# Nanobody variants against a bacterial target protein

The target is Regulator of ribonuclease activity B domain-containing protein.

Target sequence: MTRDYEQFPDDDNGNVLWQMAEDGDDLTELHEIEFSIAFHDQKNAEQCALYLLYQEQKVSLFQDDSVEPNEWVITIFVNMEPEYSDIVDLEQWFASIAEKFQGEYDGWGCMAYVFEEDEEDDLLQ

Starting nanobody, numbered sequentially rather than by an antibody scheme: QLQLVESGGGLVQAGGSMRLSCAASRNIVNYRMGWHRQAPGKQRELVAKIGRKLIRYADSVKGRFTISRDNTKNTVYLQMNSLKVEDTAVYYCAATDRFTRETYWGQGTQVTVSS

Structure prediction before any mutation:
Amino acid sequence: MTRDYEQFPDDDNGNVLWQMAEDGDDLTELHEIEFSIAFHDQKNAEQCALYLLYQEQKVSLFQDDSVEPNEWVITIFVNMEPEYSDIVDLEQWFASIAEKFQGEYDGWGCMAYVFEEDEEDDLLQ
Amino acid sequence: QLQLVESGGGLVQAGGSMRLSCAASRNIVNYRMGWHRQAPGKQRELVAKIGRKLIRYADSVKGRFTISRDNTKNTVYLQMNSLKVEDTAVYYCAATDRFTRETYWGQGTQVTVSS
Repeated sequence: MTRDYEQFPDDDNGNVLWQMAEDGDDLTELHEIEFSIAFHDQKNAEQCALYLLYQEQKVSLFQDDSVEPNEWVITIFVNMEPEYSDIVDLEQWFASIAEKFQGEYDGWGCMAYVFEEDEEDDLLQ
Repeated sequence: QLQLVESGGGLVQAGGSMRLSCAASRNIVNYRMGWHRQAPGKQRELVAKIGRKLIRYADSVKGRFTISRDNTKNTVYLQMNSLKVEDTAVYYCAATDRFTRETYWGQGTQVTVSS
């Protein structure tokens, strides 16, 4: 598979999208994209989550207690076709929201769902 | 199952420098990576943490230690400068899956700082 650098620019977001496509993910289908915002302050995280709910976003709030000091992480779930420019636009929006509530935006992810078994169903690749 | 292997530890004089590496068995883009340490008789503590964009340091190491990641090599680094005797510990690499929240740990590498 040959990389189109206009669709998959050579940056962090383009590299993730290219890896998904190279792994056989169909990027023309809807994916649940997860954007993350991290906080040191629980109250700020809760206020940010409430604001996002008023903006009709699907969110979760998780306390990461695997480290000291603890961190609170908001995950925003967006069902979309994972297209580069749309992801960048959402990142800008969520980063601005994170700053408003003294949080820090920490990128996006998508669970890459390429195959659930061995390579037998992919012998036609 | 993500496997983490630390390397680079050893003996160093106070004021010296050392670089730790943590090699992951698979792509680490979707993991929050970190370094923790445990000195004898103490609880394990966070040293540094790095996400996709976010970097955190313990107050005791700020300005002396630098965490970085190279996703193309599935590797995380800890550059330790101006080492002090109190930095002596076993250093552990940790990776937390941003989706499942499961945390994976390496076996640790010993860092000993002599005066």

All structures and effects on binding described here are computed predictions, not laboratory measurements.

Step 1. What does R52H, in the binder's CDR2, do? Result: It is predicted to impair binding. Arg52 forms a salt bridge with target Asp12 and hydrogen bonds with target Asn13, Asp106 and Trp108. Histidine yields no reliable pose, perhaps because it lacks arginine's reach. The starting sequence remains the working design.

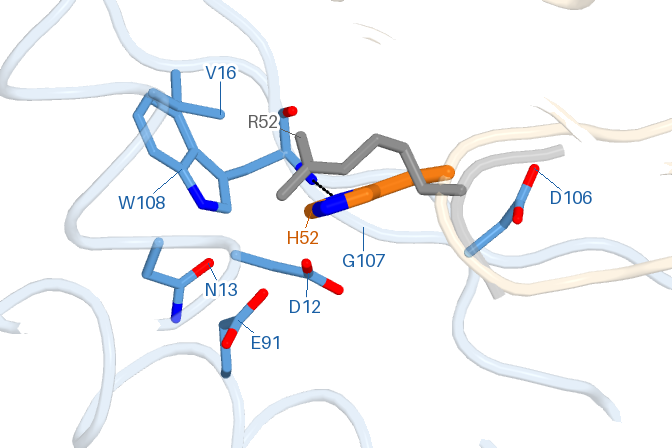
R52H near target Asp12, Asn13 and Trp108, with the old side chain gray, the new one orange and target residues blue. Dashes in these pictures mark polar contacts in a single prediction; only those that persist from model to model count as bonds in the text.

Step 2. How does a hydrophobic side chain fare there, in R52I? Result: The edit is predicted to be deleterious. The binder cannot be placed with confidence, and isoleucine has no polar tip to take over arginine's side-chain bonds. Arg52 stays.

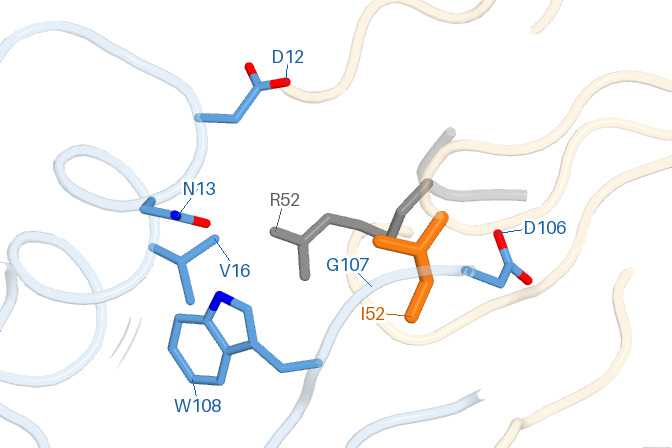
R52I beside target Asp12, Asp106 and Trp108.

Step 3. What follows from R56H, further along CDR2? Result: This is predicted to be harmful. Arg56 bridges to target Glu71 and Glu104, and both rests against and hydrogen-bonds to target His40. The pose becomes uncertain with histidine, which is shorter, mostly uncharged and probably unable to span the two acids. The edit is dropped.

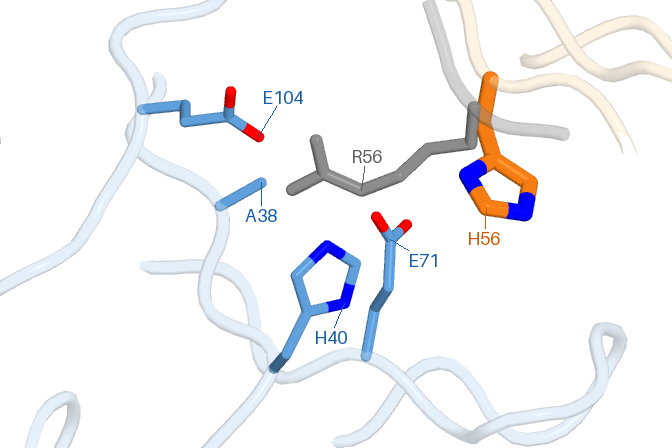
R56H with target His40, Glu71 and Glu104.

Step 4. What if L54K adds a positive charge to CDR2? Result: It is predicted to impair binding. Leu54 lies against target Glu104 and Asp106, and its backbone hydrogen-bonds to the latter. Despite these acidic neighbours, lysine gives no dependable pose, suggesting that compact packing matters more here than charge. Leu54 stays.

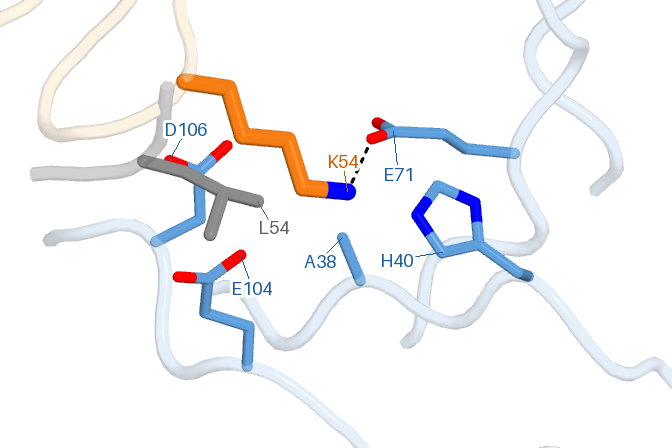
L54K next to target Glu104 and Asp106.

Step 5. How does R98N, in CDR3, affect the design? Result: It is predicted to improve binding and enters the working design. Arg98 bonds to target Ser36 and Asp106, including a salt bridge to the latter, whereas Asn98 only grazes target Phe62 and Thr75. The pose shifts, and binder Arg52 leaves target Asp12 and Asn13 for a salt bridge with Glu34 and a hydrogen bond with Ser36. Removing one arginine may let the other settle onto the target's strands.

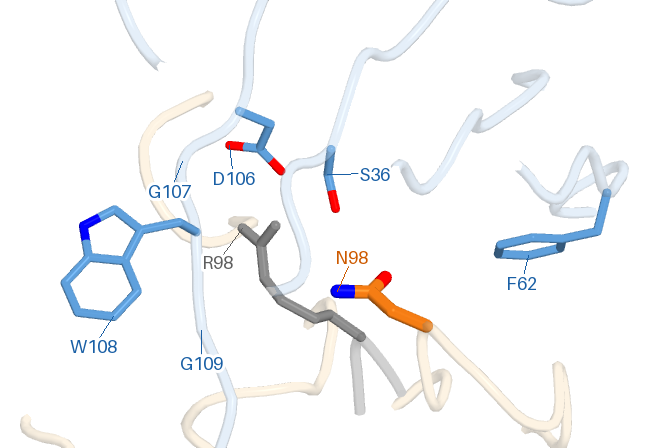
R98N among target Ser36, Phe62 and Asp106.

Step 6. What does an uncharged amide do in R56Q? Result: The edit is predicted to be deleterious and is set aside. Gln56 hydrogen-bonds to the backbone of target Pro69 but gives up arginine's contact with His40 and its salt bridges to Glu71 and Glu104. As with histidine, losing the long, positive side chain is the likely cost.

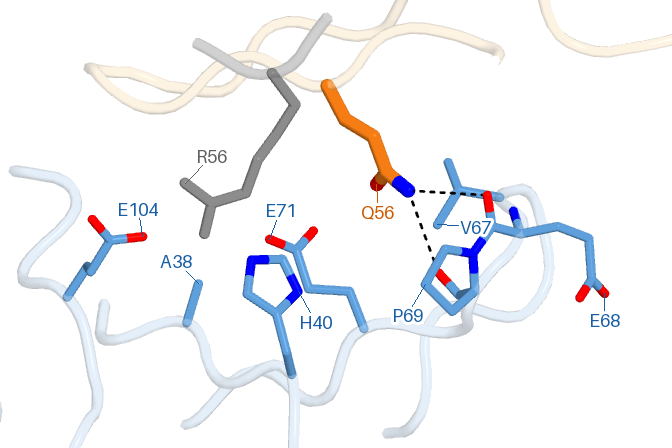
R56Q with target Pro69, Glu71 and Glu104.

Step 7. Does T103V, in CDR3, make a difference? Result: It is predicted to be neutral. Thr103 only brushes target Ser66, and valine makes no lasting contact, consistent with a peripheral position. Binder Lys49 loses its salt bridge to target Glu71 at no evident cost. The working design keeps Thr103.

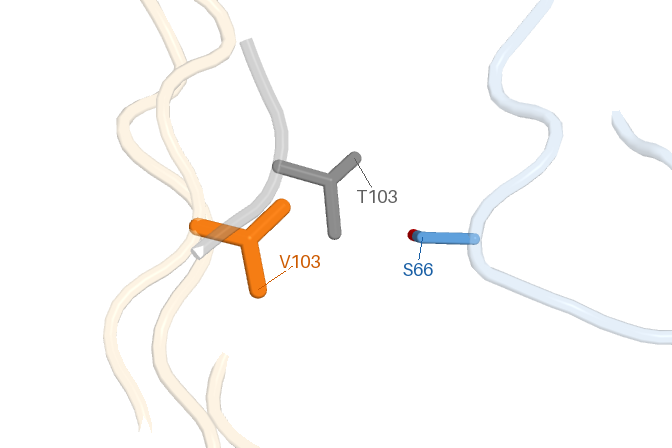
T103V near target Ser66.

Step 8. What happens with Y31H, in CDR1? Result: This edit is predicted to be harmless, with no gain, and is not kept. Neither side chain holds a steady contact with the target. Changes elsewhere appear to balance: for example, binder Arg101 gains a hydrogen bond to target Ser60 while binder Arg52 loses its bridge to target Glu34.

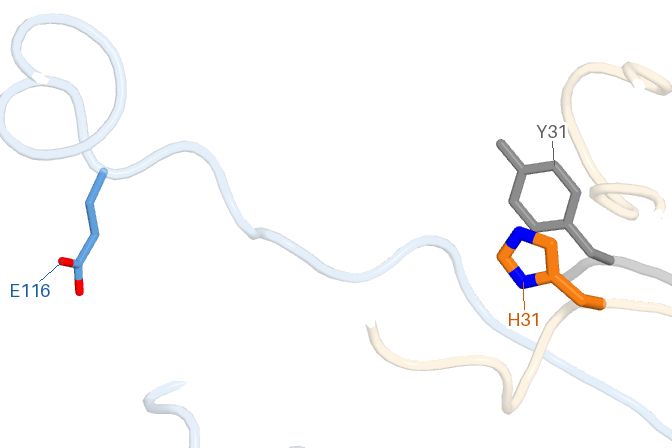
Y31H shown with target Glu116.

Step 9. How does the neighbouring edit R32F fare? Result: It is predicted to impair binding. In the working design, Arg32 forms a salt bridge with target Asp64, while phenylalanine merely skims target Asp106. A nonpolar ring seems a poor match for this acidic surface, and Arg32 stays.

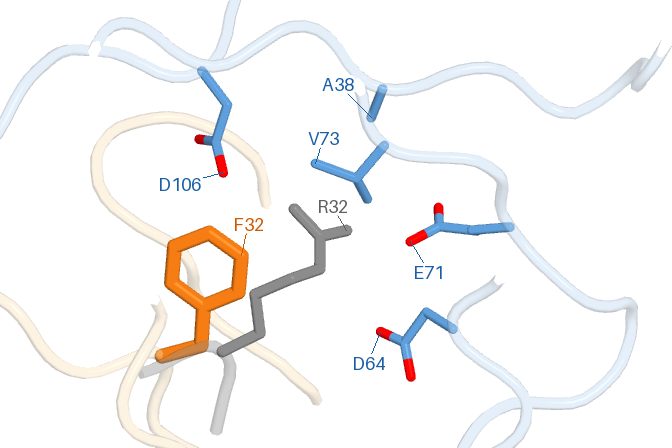
R32F with target Asp64, Glu71 and Asp106.

Step 10. What if K49G removes a CDR2 side chain altogether? Result: The removal is predicted to be neutral. Lys49 bridges to target Asp64 and Glu71 and leans on Val67, while glycine has no persistent contact. The contacts do not explain why this costs so little. The working design retains Lys49.

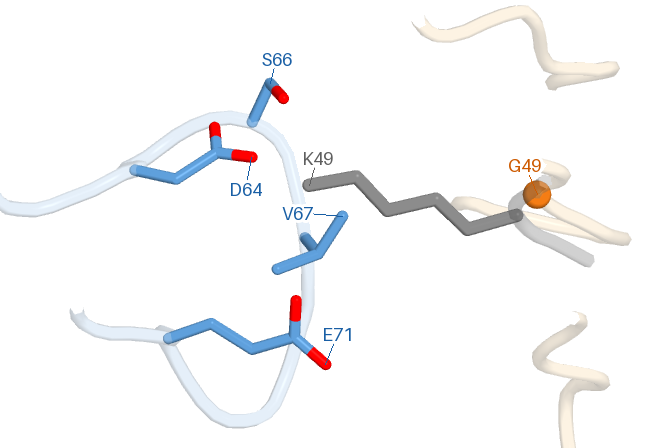
K49G near target Asp64, Val67 and Glu71.

Step 11. What does a large aromatic ring do in L54W? Result: It is predicted to be very harmful. Leu54 now sits against target Glu104, Tyr105 and Asp106, still with its backbone bond to Asp106. Tryptophan leaves the binder without a trustworthy pose, possibly because it is too bulky for the site. The edit is dropped.

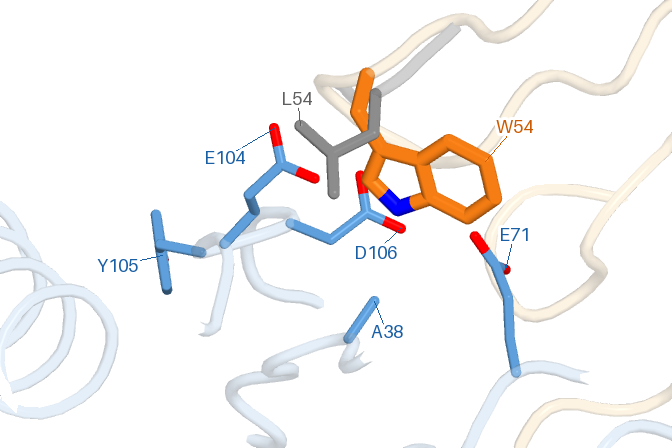
L54W laid onto the earlier design's pose, beside target Glu104, Tyr105 and Asp106.

Step 12. And a small acid at that position, L54D? Result: This is predicted to impair binding severely. No convincing pose emerges, and aspartate would probably be repelled by target Glu104 and Asp106, where leucine packs. Together with lysine and tryptophan, it points to a need for a medium-sized, nonpolar side chain. Leu54 stays.

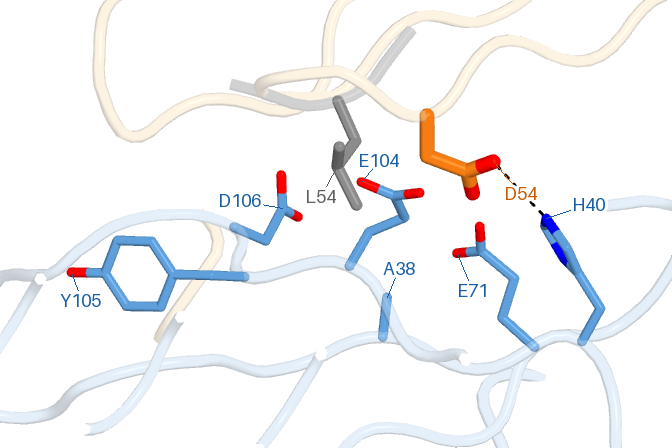
L54D among target Glu71, Glu104 and Asp106.

Step 13. What comes of trimming a CDR3 ring with F99A? Result: It is predicted to improve binding greatly and joins the working design. Ala99 touches target Phe77 just as Phe99 does. Elsewhere, binder Lys49 gains a hydrogen bond to target Ser66 while losing its bridge to Glu71, binder Arg52 bonds to the backbone of target Gly107, and binder Arg56 packs against target Glu71. The smaller residue may allow the whole binder to seat better.

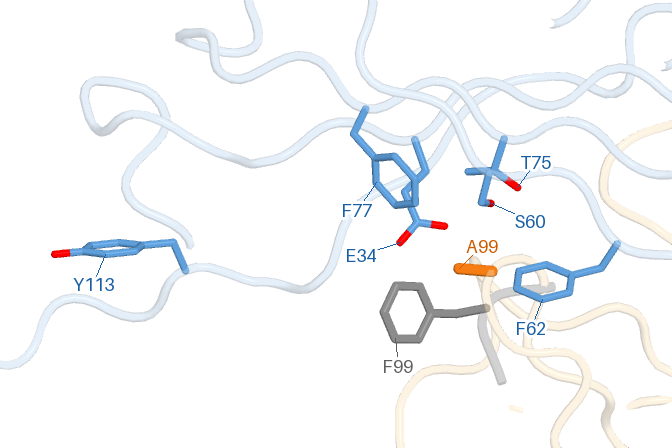
F99A with target Phe62, Thr75 and Phe77.

Step 14. How does R52Y compare with the working design? Result: It is predicted to be beneficial and is carried forward. Arginine's salt bridge to target Glu34 and its side-chain hydrogen bonds disappear. Tyr52 instead lies across target Ser36 and the strand from Asp106 to Gly109, keeping the backbone bond to Asp106. The glycines there plausibly offer a flat bed for a ring. Binder Val29 also gains contact with target Met111.

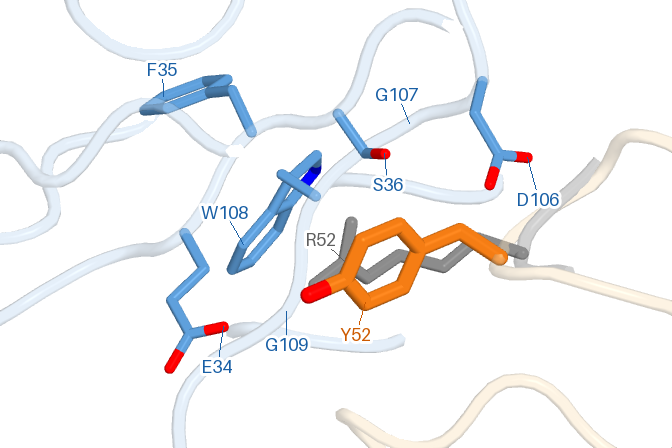
R52Y beside target Glu34, Ser36, Gly107 and Gly109.

Step 15. What does a smaller polar residue do there, in Y52N? Result: The edit is predicted to be strongly deleterious. Asn52 adds a hydrogen bond to the backbone of target Asp106 but no longer covers Ser36, Trp108 or Gly109. The extra bond apparently cannot replace tyrosine's broad reach, and Tyr52 stays.

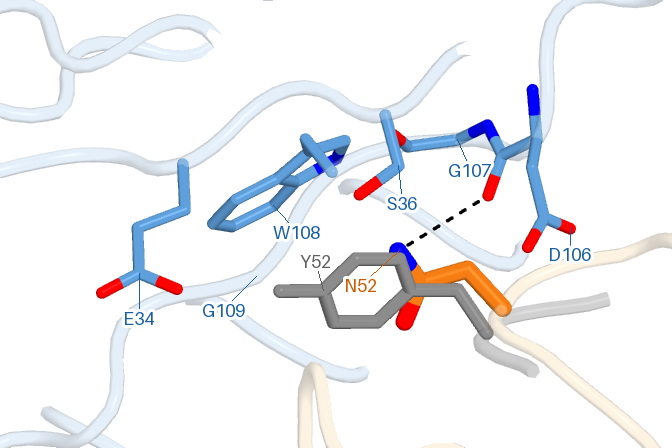
Y52N with target Ser36, Asp106 and Trp108.

Step 16. Does shortening a CDR1 side chain with V29A matter? Result: It is predicted to be harmful. Val29 rests on target Met111, whereas alanine finds no stable partner. Binder Asn30 picks up a contact with target Cys110, which seemingly does not repay the lost hydrophobic packing. Val29 stays.

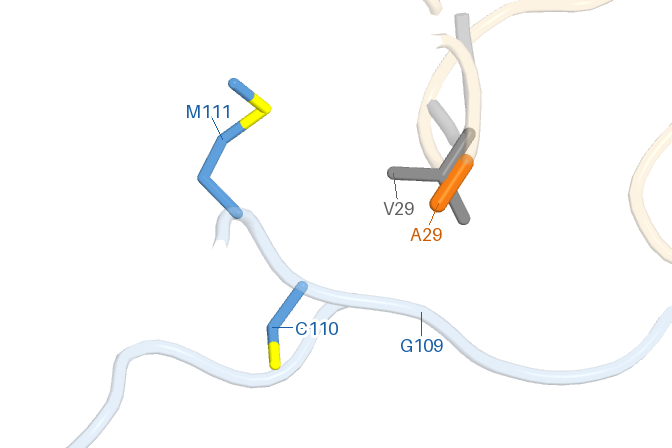
V29A near target Cys110 and Met111.

Step 17. What if Y52F removes only the hydroxyl? Result: This is predicted to impair binding sharply. Phe52 makes the same contacts as Tyr52, so those do not explain the outcome. Elsewhere CDR1 rearranges: binder Asn27 and Asn30 gain bonds to target Asp23 and Cys110, but binder Val29, Asn30 and Arg32 lose contacts with target Met111, Glu34 and Asp64, respectively. A long side chain with a polar tip, shared by arginine and tyrosine, may help position the binder. Tyr52 is retained.

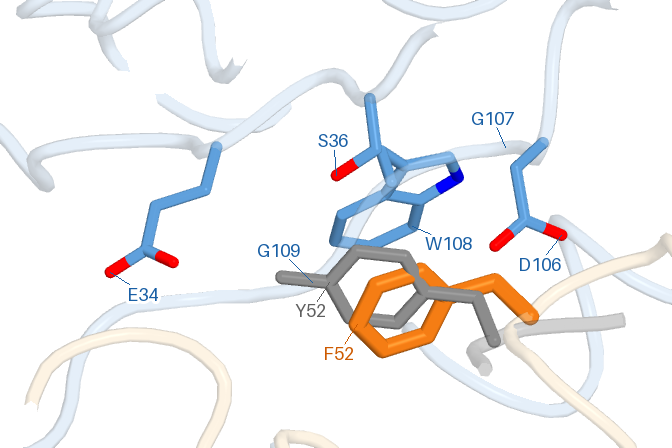
Y52F against target Ser36 and Asp106 through Gly109.

Step 18. What is the effect of R101G, in CDR3? Result: It is predicted to be helpful and is kept. Arg101 presses against target Phe62, which glycine hardly reaches. Meanwhile, the backbones of binder Asn98 and Ala99 gain hydrogen bonds to target Thr75 and Ser60, respectively. Less bulk and more flexibility may let the loop approach these strands.

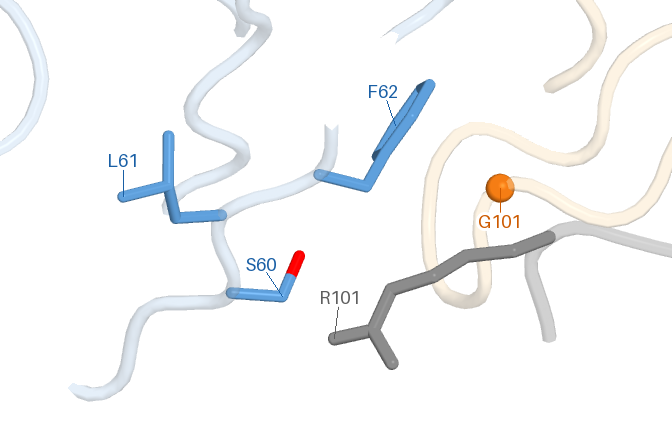
R101G beside target Ser60 and Phe62.

The best design of the series carries R52Y+R98N+F99A+R101G. It is predicted to bind far better than the starting nanobody, with a confidently modelled interface.

Final sequence: QLQLVESGGGLVQAGGSMRLSCAASRNIVNYRMGWHRQAPGKQRELVAKIGYKLIRYADSVKGRFTISRDNTKNTVYLQMNSLKVEDTAVYYCAATDNATGETYWGQGTQVTVSS

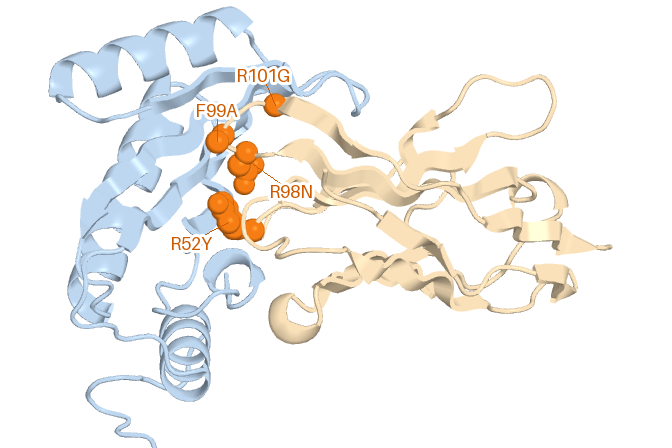
The whole final complex, with the target pale blue, the binder pale orange and side chains that differ from the start as orange spheres.

What does this target want from a binder? The predictions favor a CDR2 that lies along the target strand from Glu104 to Gly109, with the backbones of binder residues 52 to 54 bonded to target Asp106. On the binder, they favor tyrosine with its hydroxyl at 52, leucine at 54, and arginines at 32 and 56 to meet the acidic patch of target Asp64, Glu71 and Glu104. Valine is preferred to alanine at binder position 29, although its contact with target Met111 is not evident in the final complex. In CDR3, they favor small residues at 98, 99 and 101, with the loop's backbone bonding to target Ser60 and Thr75.

The same predictions argue against charge or great bulk at binder position 54, short or wholly nonpolar side chains at 52, loss of the positive charge at 32 or 56, and large side chains at those CDR3 positions. Salt bridges alone are a poor guide on this acidic target: those from binder positions 49, 52 and 98 can be given up with no predicted penalty, depending on the replacement.